The target is a Lentisphaerota protein containing a dinitrogenase iron-molybdenum cofactor biosynthesis domain. The site addressed by an 86-residue helical minibinder consists largely of loops, with aromatic and aliphatic side chains lying among charged ones.

Target sequence: MITLALPIWQGRLSPVFDFCTAVQLYSYCDGVFSAGARLEFVSQDAYGRAALLRGAGVRVLLCGAVSRAHQFALRQAGIELHSHICGEPSALLQAYAAGELHDFRMPGCGRGMRRGCGRGQGRGGRGPGGGRRGAAF

Starting binder sequence: QERAEFAARLVLEYFRSNGEKRLAREAERILATIRDPEDLVRSLVNLIKRAPGLSIDRKEELAWKLALASDLYFDRPEREAERRAQ

Backbone model:
């Protein structure tokens, strides 16, 4: 059994981990994901939040943007971090199990295809990411 | 810190261009009063999340752009790998 944490905001992975107030826990066992408890953070301290996740048995964190301080604290707590991704929780959990999280990277964070961000859903949105999309807004 | 202010001004320009006058005034106040880059980004992300006239897709995009434009929230290992590949 693997325990995963996802910060969720309005049906999506929260865009910035540092500012989320809670994570939804999931269990992965025998090919099946099950929703668990919602875990609320009591502080904004990176080490305190990492310790809370570790104490809850979290092995894997899927999240959006995350500061270097939080990345370091999470990795020091032994948490497998997949950051700077976006999408709906069910799609992200399936992508984790399939080793396809690189397809869910935020615009401008890497070379992967965008399947969960903005207007695209999976492979059905506008074409894969390109340089132009990382420069605009 | 300069990048955080630049990103914040992009959000301000977005609000102005879309007729979100109240949100633009709040963003201007935040820019005028908050000097710490992390606090600035945090305040603007919270403003974006509360914005009643924005779709969820737009809120998500604005929050990402604000965070990514700030050096505080960039994925350093991936960016370094891209540089080494050049």
């Amino acid at each position: 059994m693997i325990t995963l944490a996802l910060p969720i905001w309005q049906g999506r992975l929260s865009p910035v981990f540092d500012f989320c107030t809670a994570v939804q826990l999931y269990s992965y066992c025998d090919g099946v994901f099950s929703a668990g408890a919602r875990l609320e953070f009591v502080s904004q301290d990176a080490y305190g939040r990492a310790a809370l996740l570790r104490g809850a048995g979290v092995r894997v964190l899927l999240c959006g943007a995350v500061s270097r301080a939080h990345q370091f604290a999470l990795r020091q707590a032994g948490i497998e971090l997949h950051s700077h991704i976006c999408g709906e929780p069910s799609a992200l959990l399936q992508a984790y199990a399939a080793g396809e999280l690189h397809d869910f990277r935020m615009p401008g964070c890497g070379r992967g295809m965008r399947r969960g961000c903005g207007r695209g859903q999976g492979r059905g949105g506008r074409g894969p990411g390109g340089g132009r999309r990382g420069a605009a807004f | 810190q300069e990048r955080a202010e630049f990103a914040a001004r992009l959000v301000l320009e977005y609000f102005r261009s879309n007729g979100e006058k109240r949100l633009a005034r709040e963003a201007e106040r935040i820019l005028a009063t908050i000097r710490d880059p992390e606090d600035l980004v945090r305040s603007l992300v919270n403003l974006i999340k509360r914005a009643p006239g924005l779709s969820i897709d737009r809120k998500e995009e604005l929050a990402w752009k604000l965070a990514l434009a700030s050096d505080l929230y960039f994925d350093r290992p991936e960016r370094e790998a891209e540089r080494r590949a050049q």

All structures here are computed, and every effect on binding is judged from the modelled interface rather than measured.

At the start, binder helix 3 rests against target Phe19 and Trp9. Helix 4 forms salt bridges to target Arg12 and covers a nonpolar patch around Pro15 and Met106, while the following loop and helix 5 reach target Ser67 and Arg105, respectively. Each design modifies the running best, and replacements always refer to the binder.

## Design 1: helix 4 and the loop

K65I+L68D+D57T+D75G gives a predicted loss. Binder Asp57 originally pairs with target Arg12, a salt bridge that threonine cannot make, and Leu68 grazes target Met106, Pro107 and Cys109, unpromising surroundings for aspartate. Binder Lys65 has no stable partner, and Asp75 only brushes target Gln71 and His84. The variant cannot be placed reliably, and no single replacement can be blamed.

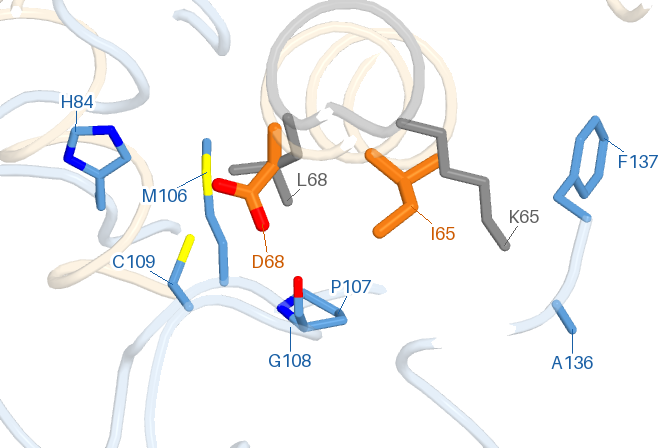
K65I+L68D overlaid on the earlier pose near target Met106, Cys109 and Phe137, with old side chains gray, new ones orange and target residues blue. Here and below, any dashes link polar atoms that lie close in one sampled model; only those that persist from model to model count as bonds in the text.

## Design 2: phenylalanine at 65

With K65F alone, predicted binding is weaker. Binder Lys65 has no persistent target contact to lose, and the variant's placement is uncertain, so contacts do not explain the result. The lysine may matter through its charge or its support of helix 4.

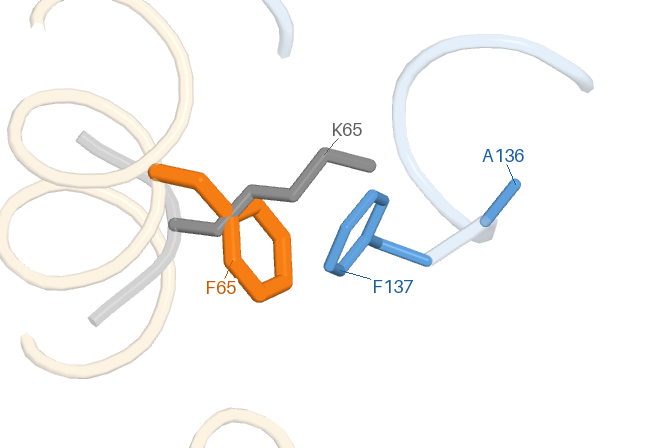
K65F on the earlier pose, beside target Ala136 and Phe137.

## Design 3: positions 42 and 82

R42M+E82D is a poorer predicted binder. Binder Arg42 lies against target Phe19, whereas Glu82 has no regular partner. Methionine could also meet an aromatic ring, but lacks the positive charge that may suit Phe19 and neighbouring Asp18; aspartate, meanwhile, may destabilize helix 5. No dependable complex emerges to support either explanation.

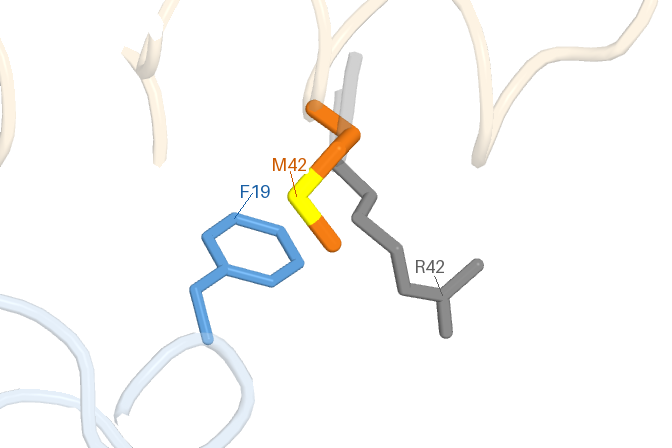
R42M beside target Phe19.

## Design 4: helices 1 and 4

Predicted affinity is lower for L10W+E60S+W64V. Serine cannot maintain the salt bridge from binder Glu60 to target Arg12, and valine is probably too small to replace Trp64 across target Pro15, Cys86, Met106 and Pro107. Binder Leu10 has no consistent contact at this stage. The helix 4 replacements are thus the likelier causes, although the new binding mode is unresolved.

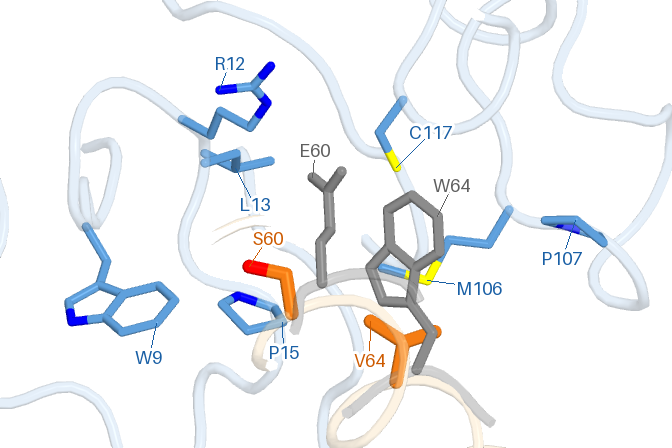
W64V+E60S with target Arg12, Pro15, Met106 and Pro107.

## Design 5: alanine at 65

K65A produces a predicted loss and leaves the binder without a trustworthy orientation. Because alanine is small and favors helices, bulk alone cannot account for both this result and K65F. Removal of the lysine's charge is a plausible common cause, though the contacts do not establish it.

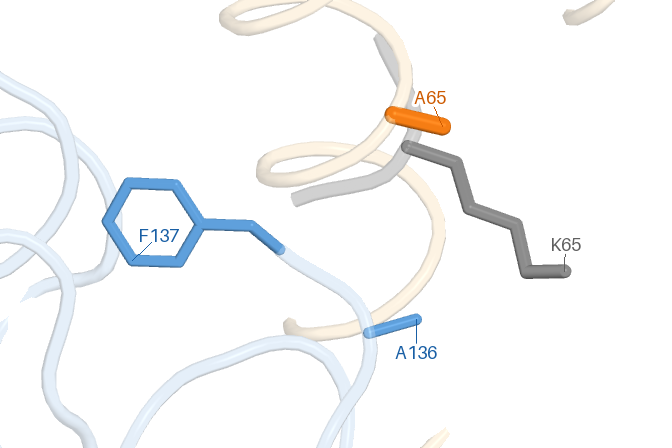
K65A near target Ala136 and Phe137.

## Design 6: helices 4 and 5

For E61D+K65M+E78A, predicted binding is weaker, so the starting sequence remains the running best. Alanine removes the salt bridge between binder Glu78 and target Arg105, while neither Glu61 nor Lys65 has a lasting contact to give up. The new contacts are uncertain. The loss fits a preference for lysine at 65 without isolating it.

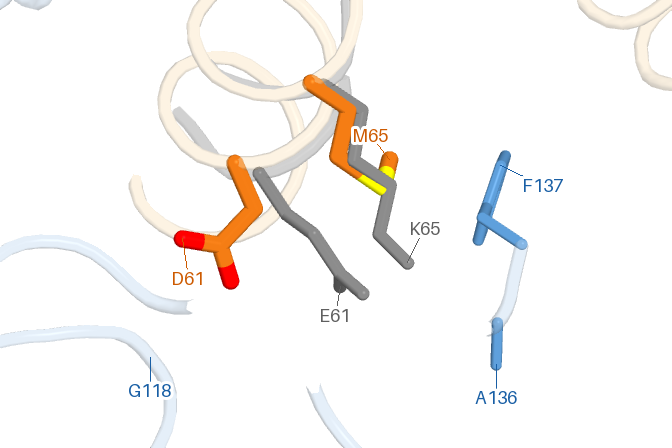
K65M+E61D superimposed on the earlier pose near target Gly118, Ala136 and Phe137.

## Design 7: positions 38 and 76

E38M+R76F brings a predicted gain and becomes the running best. Binder Glu38 sits close to the like charge of target Asp18; Met38 removes that pairing and settles against target Phe19. In the binder loop, Phe76 meets target Ala65 and His84, where arginine had no firm contact. The binder shifts, and relief of repulsion, added packing or both may be responsible.

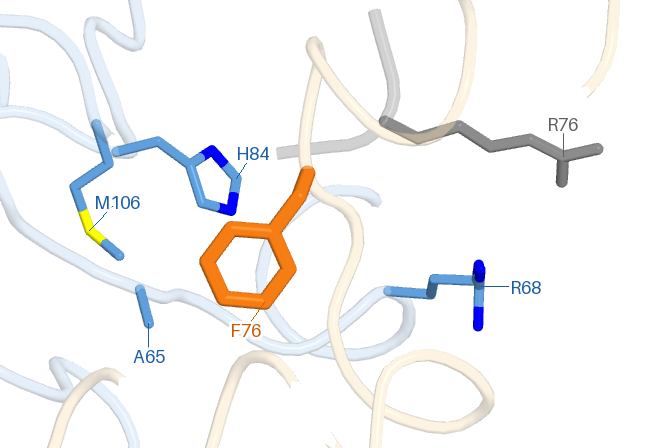
R76F among target Ala65, Arg68, His84 and Met106.

## Design 8: methionine at 61

E61M leaves predicted affinity essentially unchanged and is not retained. Binder Glu61 only skims target Phe137, and methionine finds no stable partner as the pose adjusts. A hydrophobic side chain seems to offer little when it has no surface to cover.

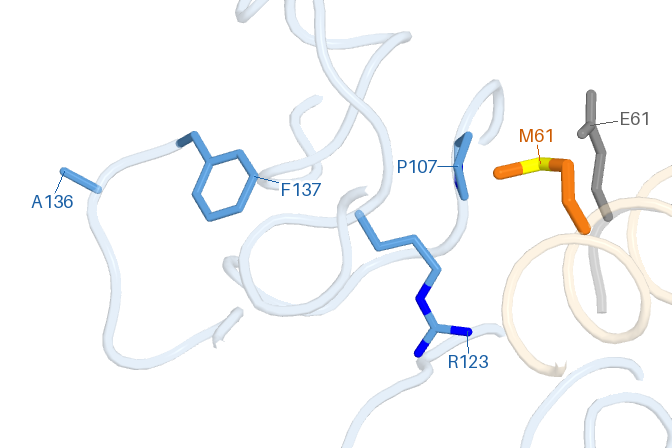
E61M with target Pro107, Arg123 and Phe137.

## Design 9: helices 3 and 4

M38K+R42N+K49W+W64F causes a large predicted loss. All four original residues provide packing: binder Met38 and Arg42 against target Phe19, Lys49 against target Trp9, and Trp64 against target Met106 and Cys109. No credible arrangement is found for the variant. Adding charge at 38, shrinking 42 and 64, and enlarging 49 may disrupt several patches together.

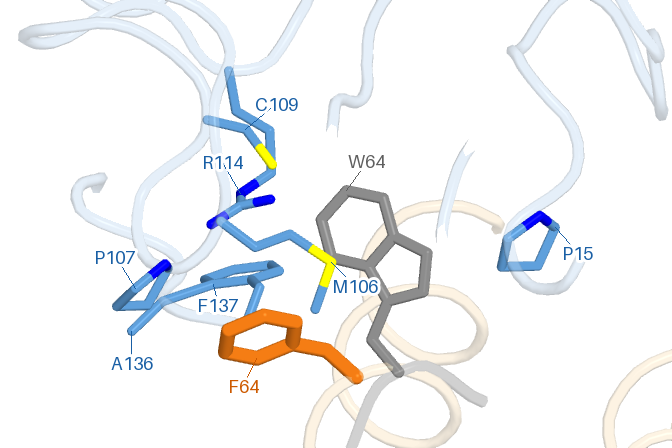
W64F placed on the earlier pose near target Pro15, Met106 and Cys109.

## Design 10: positions 67 and 76

A67L+F76Y is a poorer predicted binder. Binder Leu67 fits against target Val16, which alanine scarcely reached, but Tyr76 loses the phenylalanine's contacts with target Ala65 and His84. In the altered pose, binder Tyr14 gains target Phe137 while Trp64 leaves target Cys109. The tyrosine hydroxyl may be costly to bury, or the larger leucine may displace the loop.

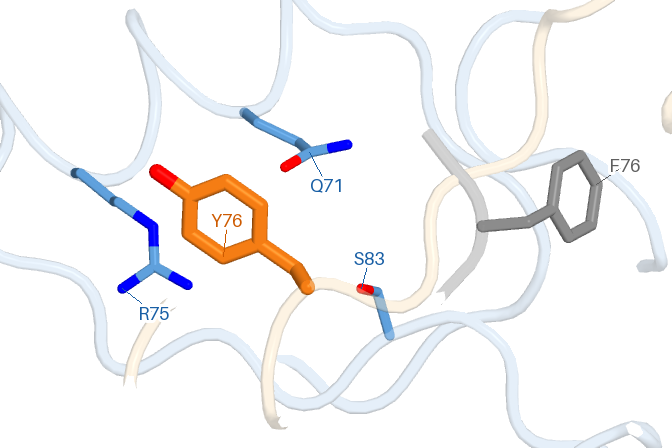
F76Y near target Gln71, Arg75 and Ser83, with the old binder laid onto the new pose.

## Design 11: positions 61 and 75

Predicted binding is stronger with E61K+D75G, and both replacements are carried forward. Binder Lys61 loses the glutamate's faint contact with target Phe137. Gly75 trades a backbone hydrogen bond to target His84 for light contacts with Arg68, Gln71 and His84.

The benefit may therefore be indirect, perhaps arising from a more flexible loop. As the binder moves, its Leu68 takes over from Trp64 on target Cys109, and its Glu80 forms a salt bridge with target Arg68. D75G also occurs in design 1, showing that a combined loss need not disqualify each component.

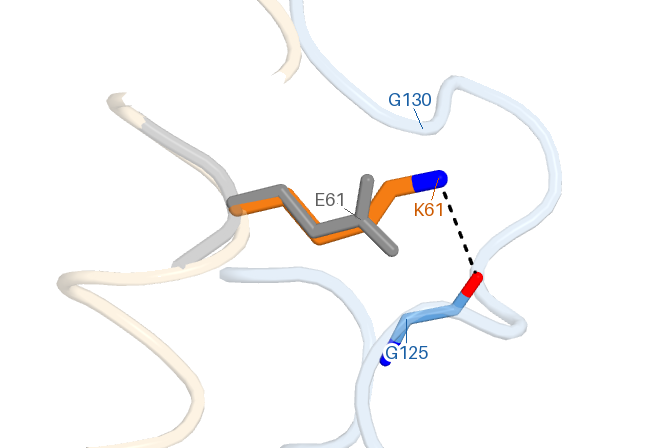
E61K near target Gly125 and Gly130, with the old binder aligned to the new pose.

## Design 12: aspartate at 49

K49D yields a predicted gain and joins the running best. Binder Lys49 lies along target Trp9 and Phe137, whereas Asp49 hydrogen-bonds to Trp9. A short carboxylate is a suitable acceptor for an indole NH, which may explain the preference. The gain comes despite a shift that separates binder Leu68 from target Cys109.

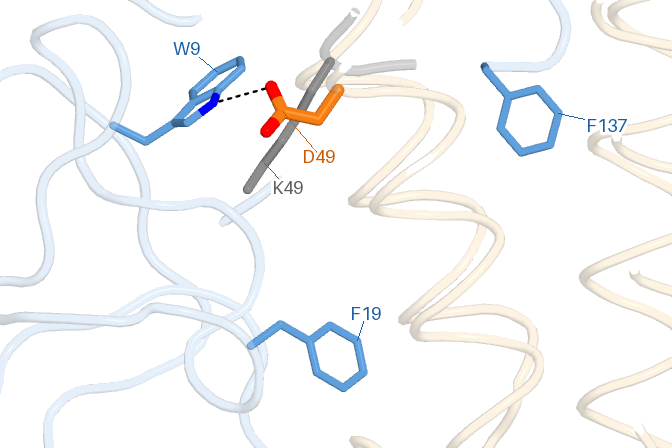
K49D with target Trp9, Phe19 and Phe137.

## Design 13: along helix 4

I56V+A63M+W64M is a better predicted binder and is adopted. Binder Val56 preserves the isoleucine's contacts with target Trp9, Gln10 and Arg12, while Met63 keeps target Pro15 and extends to Trp9. With the pose changed, binder Met64 retains target Cys86 and Met106, gives up Pro15 and Pro107, and adds Cys117. Two flexible methionines may fit this surface better than alanine and a rigid tryptophan, although neither is tested alone.

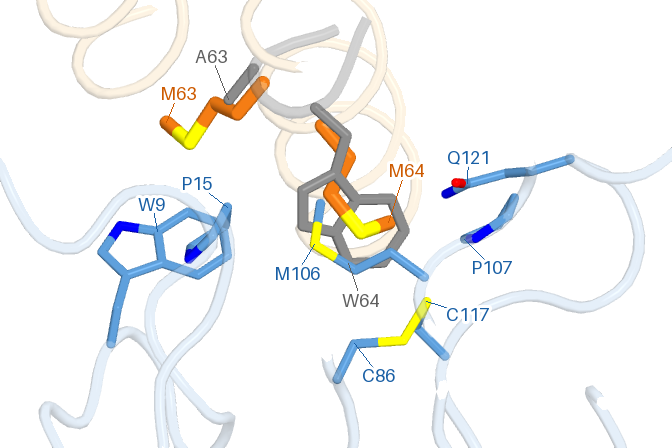
W64M+A63M with target Trp9, Pro15, Cys86, Met106 and Cys117.

## Design 14: phenylalanine at 84

With R84F, predicted binding is about the same, and the running best stands. Although the binder moves, neither its arginine nor the new phenylalanine engages the target consistently, which fits the neutral result.

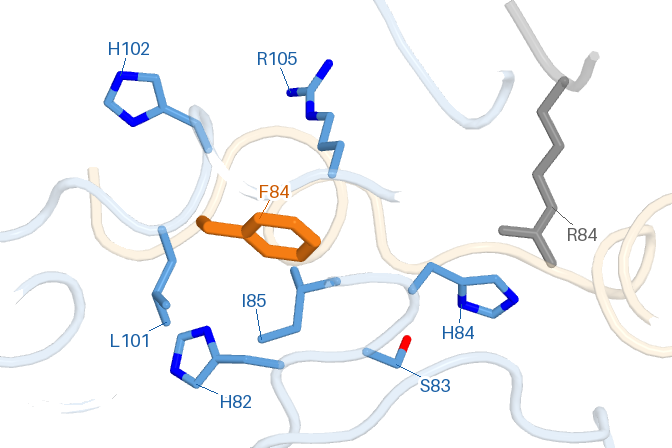
R84F near target His82, His102 and Arg105, with the old binder overlaid on the new pose.

## Design 15: positions 59 and 80

Predicted affinity is far lower for K59E+E80Q. Binder Lys59 rests on target Trp9, while Glu80 no longer has a steady partner in the running best. Glutamate is less suited than lysine to an aromatic face and could repel binder Asp49, which engages the same tryptophan. K59E is therefore the likelier cause, but it is not isolated and the variant has no well-defined pose.

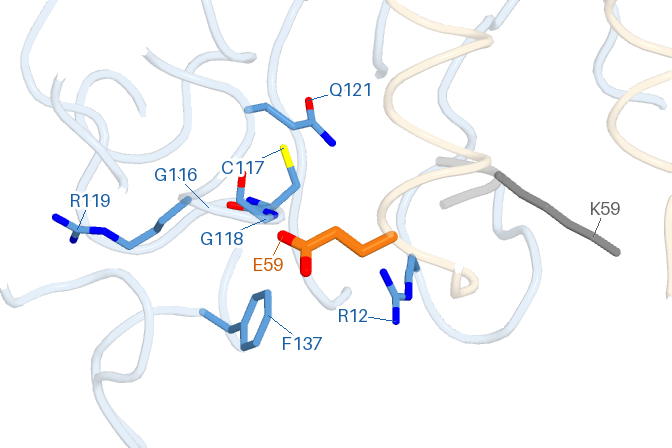
K59E set on the earlier pose near target Arg12, Cys117 and Phe137.

## Design 16: from helix 4 to helix 5

L68M+L72D+Y73L+R84F gives a predicted gain and becomes the running best. Binder Leu68 by now touches target Met106 and Cys109; methionine keeps both and adds His84. Binder positions 72 and 73 preserve their backbone hydrogen bonds with target Arg68, which may explain their tolerance of different side chains. Binder Phe84, unlike the arginine before it, meets target His82.

The accompanying shift costs binder Asp71 its backbone hydrogen bond to target Arg68, and binder Phe74 its contact with target Phe19. The added packing may outweigh these losses, but since R84F alone is neutral, any benefit from it appears to depend on the other replacements.

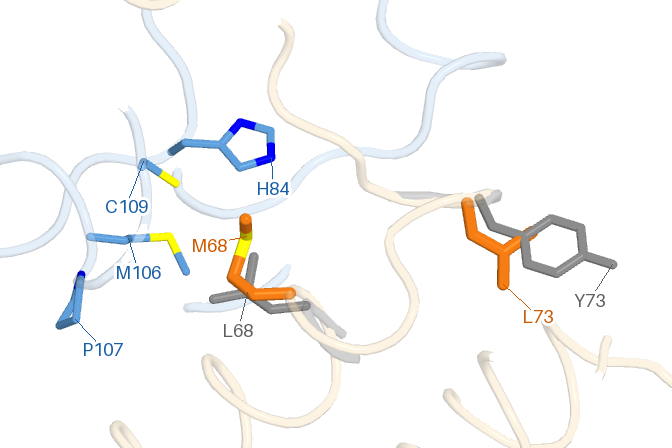
L68M+Y73L with target His84, Met106, Pro107 and Cys109.

## Design 17: helices 1 and 5

E13R+S17R+A85M makes no appreciable difference to predicted affinity and is not kept. Binder Arg13 loses the glutamate's marginal contact with target Gly134, and position 17 remains unengaged. Binder Met85 reaches target His102 and Arg105, which alanine did not, so an additional contact does not guarantee a net gain.

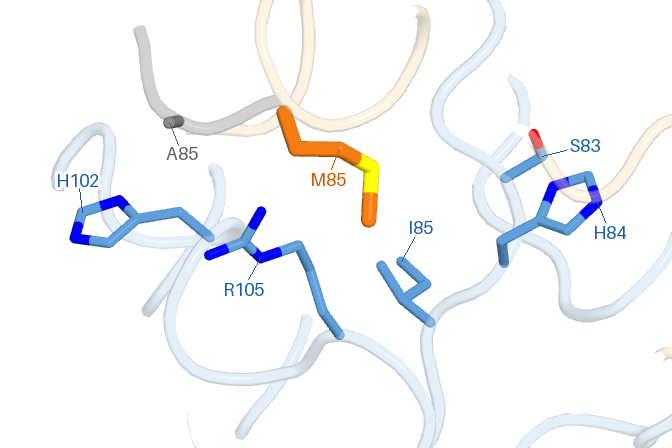
A85M beside target His102 and Arg105.

## What the predictions favor

Design 16 is the overall best, with far stronger predicted binding than the start and a confidently modelled interface. It carries E38M+K49D+I56V+E61K+A63M+W64M+L68M+L72D+Y73L+D75G+R76F+R84F.

Final binder sequence: QERAEFAARLVLEYFRSNGEKRLAREAERILATIRDPMDLVRSLVNLIDRAPGLSVDRKEKLMMKLAMASDDLFGFPEREAERFAQ

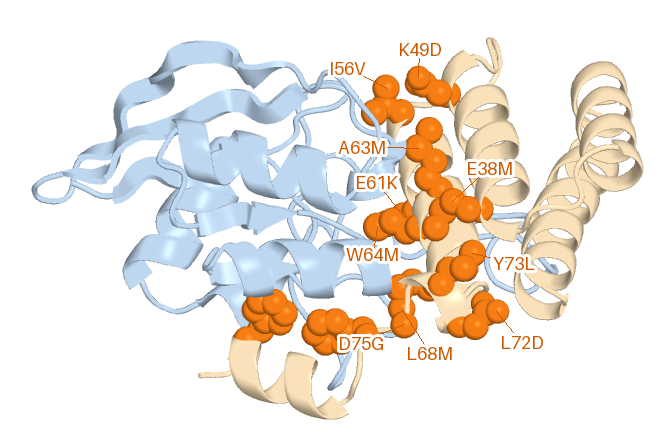
The final complex, with the target pale blue, the binder pale orange and side chains that differ from the start as orange spheres.

On binder helix 3, the predictions favor largely nonpolar packing around target Phe19, supplied by Met38, Val41, Val45 and the long side chain of Arg42. Target Trp9 is best served by a hydrogen-bond acceptor at binder position 49 and packing from Val56, Lys59 and Met63. Acidic binder residues at 57 and 60 complement target Arg12.

Flexible hydrophobic side chains at binder 64 and 68 suit the patch around target Met106. In the binder loop, Phe74 covers target Val16 and Ala65, Phe76 covers target His84 and Cys109, and positions 72, 73 and 75 make backbone hydrogen bonds with target Arg68 or Gln71.

The predictions argue against replacing binder Lys65, which ultimately lies against target Phe137, with a nonpolar residue. More tentatively, because the evidence comes from combined replacements, they disfavor acids at binder 38 and 59, loss of Arg42 or the acids facing target Arg12, a small side chain at 64, and tyrosine at 76.